# A helical minibinder against a phosphotyrosine protein phosphatase

The starting design is a 93-residue minibinder that lays two helices against a phosphotyrosine protein phosphatase from Eubacteriales.

Target sequence: MKKYDKLIFVDSDDTDRAPMASAIMQKKYLLSPLKVCSRGLVVLFPEPVNQKAEAVLVSNGLTAKEHAATQLSQEDISGKVLLLTMEEAQKEKIRTGYTNALNVYTIAEYTGVSEDVAPLYGAPLSAYGKCYETLEALINRLVIQLNEEELKK

Starting binder: NPELERSKAKQWKSAKTWASIVARQRRLQRAAATGEGAEEATPAALAEVAKERREAYEVFDKGEKEWFVLRPKLARDMDREQRRARGEPDDDD

The binder's first helix runs from the target's loop residue Pro48 along a target helix bearing Gln51, Ala55 and Ser59. Its second helix passes the target's Lys52 and reaches a loop around Phe45. Every structure and binding effect here is a computational prediction, not a measurement.

## Around the target's Leu125, Pro48 and Phae45

The first step is Y57E, which the model says likely enhances binding greatly. The binder's Tyr57 has no consistent partner, whereas Glu57 rests against the target's Leu125, as the binder's Phe60 now does too. Glutamate's slimmer, flexible stem may fit beside the leucine more easily than a ring. This variant becomes the working design.

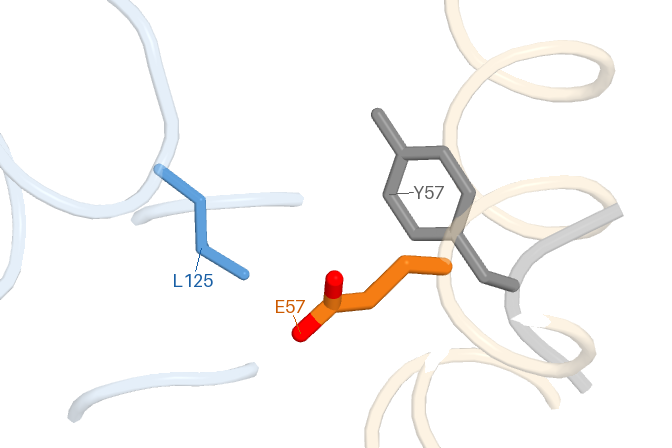
Y57E beside the target's Leu125, with the old side chain in gray, the new one in orange and the target in blue. Only one of the repeated predictions is pictured each time, with dashes for its possible hydrogen bonds; only those that persist from model to model count as bonds in the text.

The predicted affinity with K8A falls far below that of the working design. The binder's Lys8 lies against the target's Pro48, and with alanine the model cannot place the binder reliably. A methyl group is probably too short to replace lysine's hydrocarbon stem, and Lys8 stays.

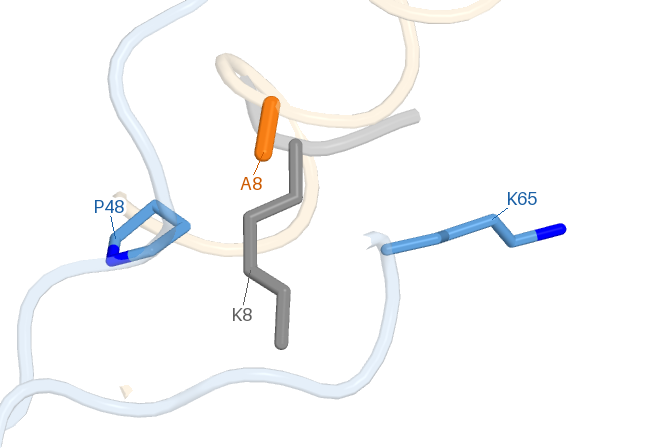
K8A with the target's Pro48 and Lys65.

For A75Y, the computed consequence for complex formation is a large loss. The binder's Ala75 nestles against the target's Leu44 and Phe45, while the tyrosine variant has no dependable binding position. The site may lack room for a ring, and the mutation is dropped.

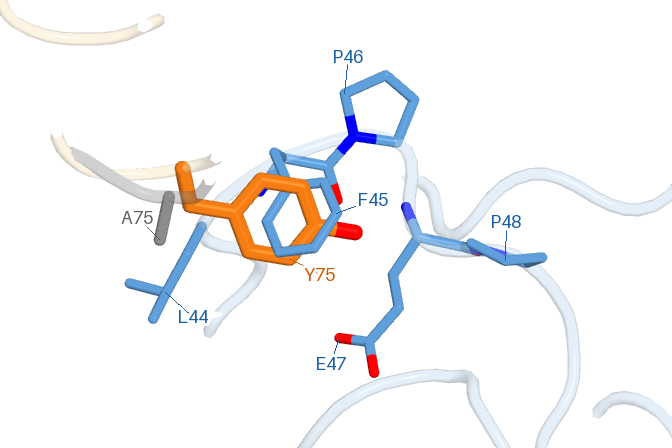
A75Y laid onto the earlier pose, beside the target's loop from Leu44 to Pro48.

W18Y is predicted to make the binder much stickier toward the target. Like the tryptophan, Tyr18 touches the target's Ala55, Ser59 and Leu125, though it gives up Val56. Elsewhere, binder Ala15 reaches target Val58, binder Val22 meets target Ser59, and binder Asp61 forms a salt bridge with target Lys52, while Phe60 leaves the target's Leu125. A smaller ring may let the helices settle more snugly. W18Y is carried forward.

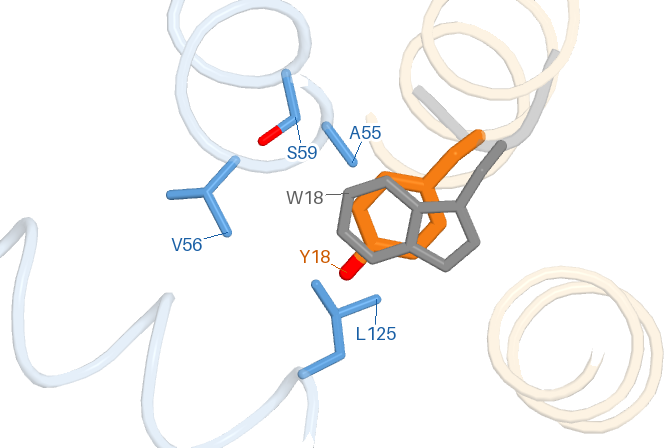
W18Y among the target's Ala55, Val56, Ser59 and Leu125.

## The target's helix and its flanks

Together, Y18D and F60Q leave a far weaker binder in the model. The original rings both meet the target's Ala55, with Tyr18 also covering its Leu125 and Phe60 its Gln51 and Lys52. With polar replacements, no convincing complex emerges. Lost nonpolar packing is a plausible cause, though neither mutation can be blamed alone. Both are discarded.

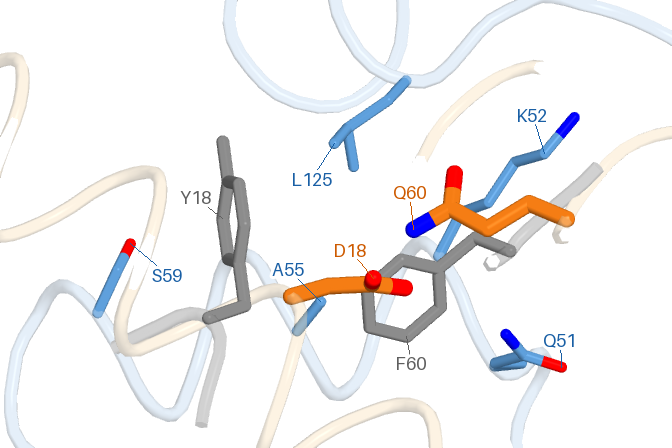
Y18D and F60Q with the target's Gln51, Lys52, Ala55, Ser59 and Leu125.

Introduced as a pair, W12L and L74F severely compromise predicted affinity. The binder's Trp12 spans the target's Glu54, Val58, Thr63 and Lys65, and binder Leu74 meets target Phe45. After the swaps, the binder's placement is uncertain. Leucine may cover too little at one site, or phenylalanine may crowd the other, and neither is kept.

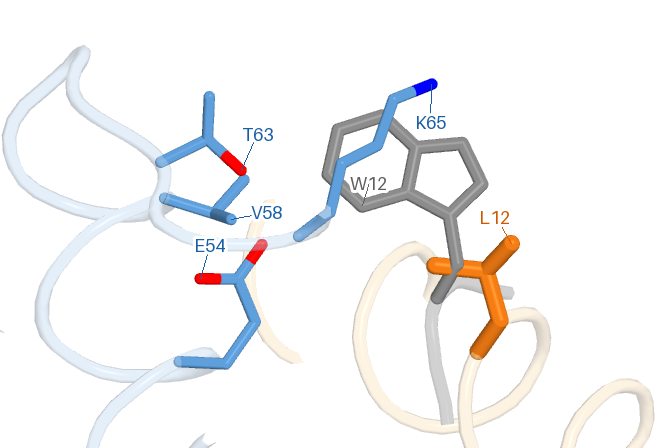
W12L laid onto the earlier pose, with the target's Glu54, Val58, Thr63 and Lys65.

According to the model, K8Y likely diminishes binding sharply. Tyrosine retains the contact with the target's Pro48 and adds its Lys65, and the second helix gains some packing too, so the contacts do not explain the drop. Lysine remains, having outranked both a small and an aromatic replacement.

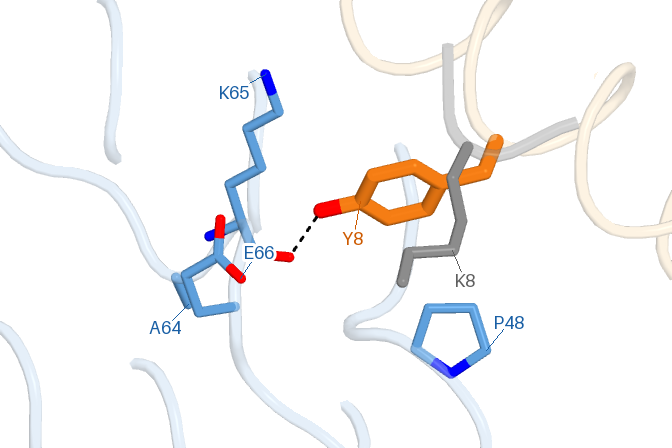
K8Y near the target's Pro48, Ala64, Lys65 and Glu66.

The affinity expected from Y18M trails the working design's by a wide margin. Methionine still reaches the target's Ala55 and Leu125 but loses Ser59. The binder's Val22 also leaves that serine, and its Trp12 and Ala15 part from target Val58. Tyr18 is retained: its ring may brace the first helix better than a flexible chain, without tryptophan's bulk.

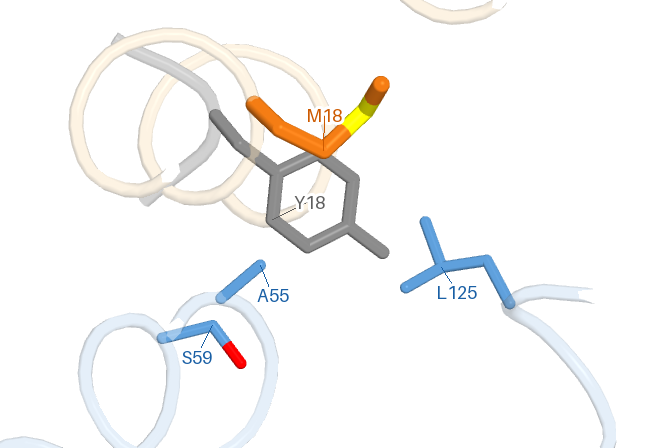
Y18M with the target's Ala55, Ser59 and Leu125.

The next step pairs K16I with E57D and makes no appreciable difference to modelled complex formation. Binder position 16 only grazes the target's Val58 with either side chain, and the shorter Asp57 just brushes its Leu125 and Ser126. Other shifts may offset each other: binder Arg26 gains a hydrogen bond to target Asn60, for example, while binder Trp12 loses target Glu54. The working design is unchanged.

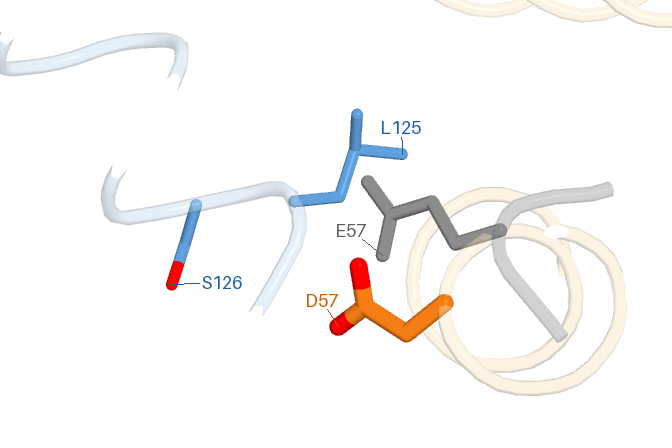
E57D beside the target's Leu125 and Ser126.

L4F renders the binder less sticky in the prediction. Both side chains sit against the target's Pro48, so the larger ring gains no new partner, and the contacts offer no clear reason for the decline. The binder keeps Leu4.

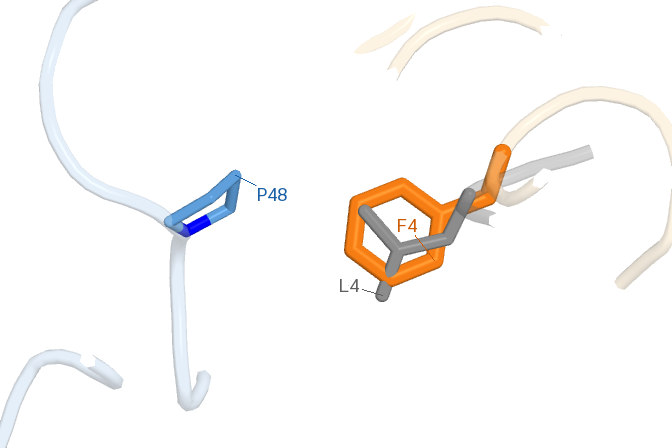
L4F next to the target's Pro48.

V22T with E57F yields a much weaker predicted binder. Beforehand, binder Val22 touches target Ser59 and binder Glu57 touches target Leu125; afterwards, the model finds no trustworthy arrangement. The earlier tyrosine at 57 also fares poorly against glutamate, hinting that rings do not suit this position, but threonine could contribute. Both mutations are set aside.

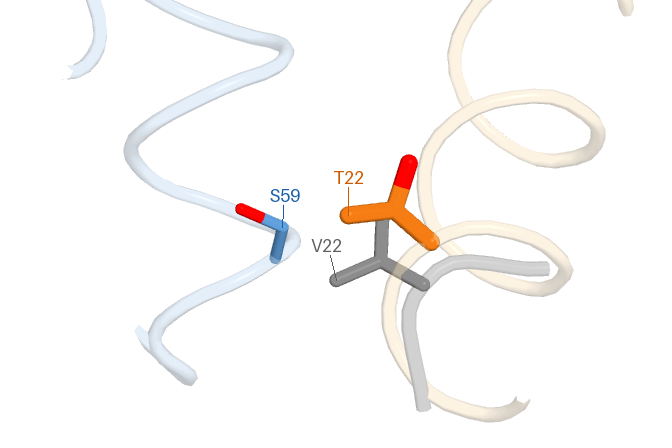
V22T laid onto the earlier pose, beside the target's Ser59.

Introduced together, A15V and F60L improve the computed affinity. Val15 keeps alanine's contacts with the target's Glu54, Ala55 and Val58 and adds Gln51, while Leu60 retains only Ala55. The binder's Asp61 and Glu64 now press against target Lys52, and Glu64 hydrogen-bonds to target Asn50, although binder Tyr18 and Ala19 lose target Ser59. Growth on one helix may complement shrinkage on the other, but the effects cannot be separated. Both mutations join the working design.

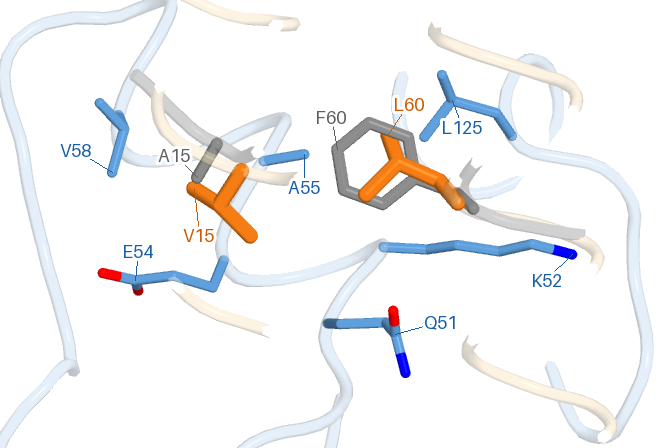
A15V and F60L with the target's Gln51, Lys52, Glu54, Ala55, Val58 and Leu125.

## The second helix near the target's Phe45

The model suggests that D77E has essentially no effect on binding. Neither acid makes lasting contact with the target, so a longer side chain with the same charge probably changes little. The binder's Asp77 stays.

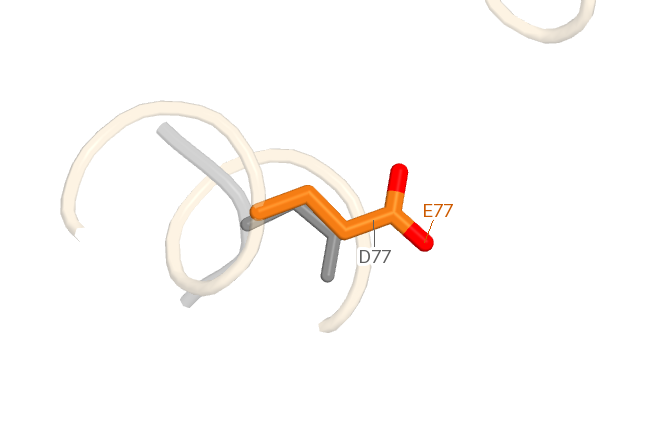
D77E, with no target residue close enough to be drawn.

The predicted affinity conferred by L74T trails that of the working design. Leucine rests on the target's Phe45, whereas threonine only skims that loop. Binder Pro72 picks up Phe45, but binder Ala75 loses both it and target Leu44, and binder Leu4 leaves target Pro48. A short, polar side chain seems a poor cover for the ring, and Leu74 is retained.

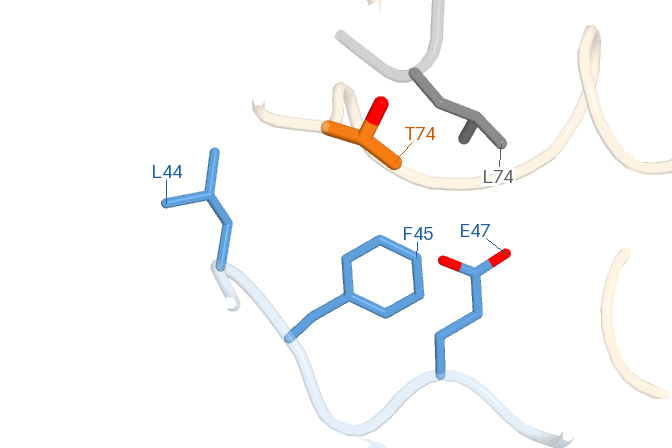
L74T with the target's Leu44, Phe45 and Glu47, the old binder laid onto the new pose.

With M78G, computed complex formation is about the same. Glycine gives up most of methionine's contact with the target's Phe45. New contacts may compensate: binder Phe68 meets target Gly122, binder Asp79 meets target Leu44, and binder Gln82 hydrogen-bonds to the backbone of target Val43. The mutation is not adopted.

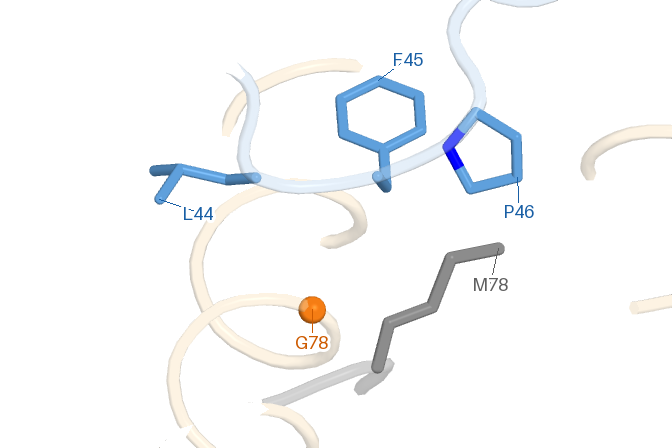
M78G beside the target's Leu44, Phe45 and Pro46.

## The whole interface

The best design in the series carries Y57E, W18Y, A15V and F60L, and is predicted to bind far better than the start.

Final binder: NPELERSKAKQWKSVKTYASIVARQRRLQRAAATGEGAEEATPAALAEVAKERREAEEVLDKGEKEWFVLRPKLARDMDREQRRARGEPDDDD

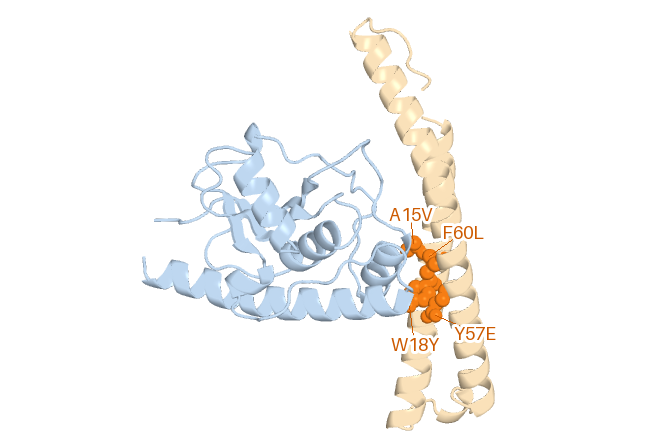
The final complex, with the target in pale blue, the binder in pale orange and the side chains that differ from the start as orange spheres.

Around the target's Ala55 and Leu125, the predictions favor moderate bulk on the binder: tyrosine at 18 over tryptophan or methionine, glutamate over tyrosine at 57, and valine at 15 paired with leucine at 60. At the target's Pro48, they prefer the binder's Leu4 and Lys8 to every replacement tried. Its Phe45 loop is best served by a nonpolar leucine at binder position 74 and a small alanine at 75, while 77 and 78 tolerate the changes tested.

The modelled interface also rests on broad packing by the binder's Trp12 and Trp67, and on salt bridges from its Asp61 and Glu64 to target Lys52 and from its Arg71 to target Glu47, though no step tests these alone. The predictions argue against rings at binder positions 4, 8 and 75, against trimming Lys8 or Leu74, and against putting small polar side chains at 18 and 60 together.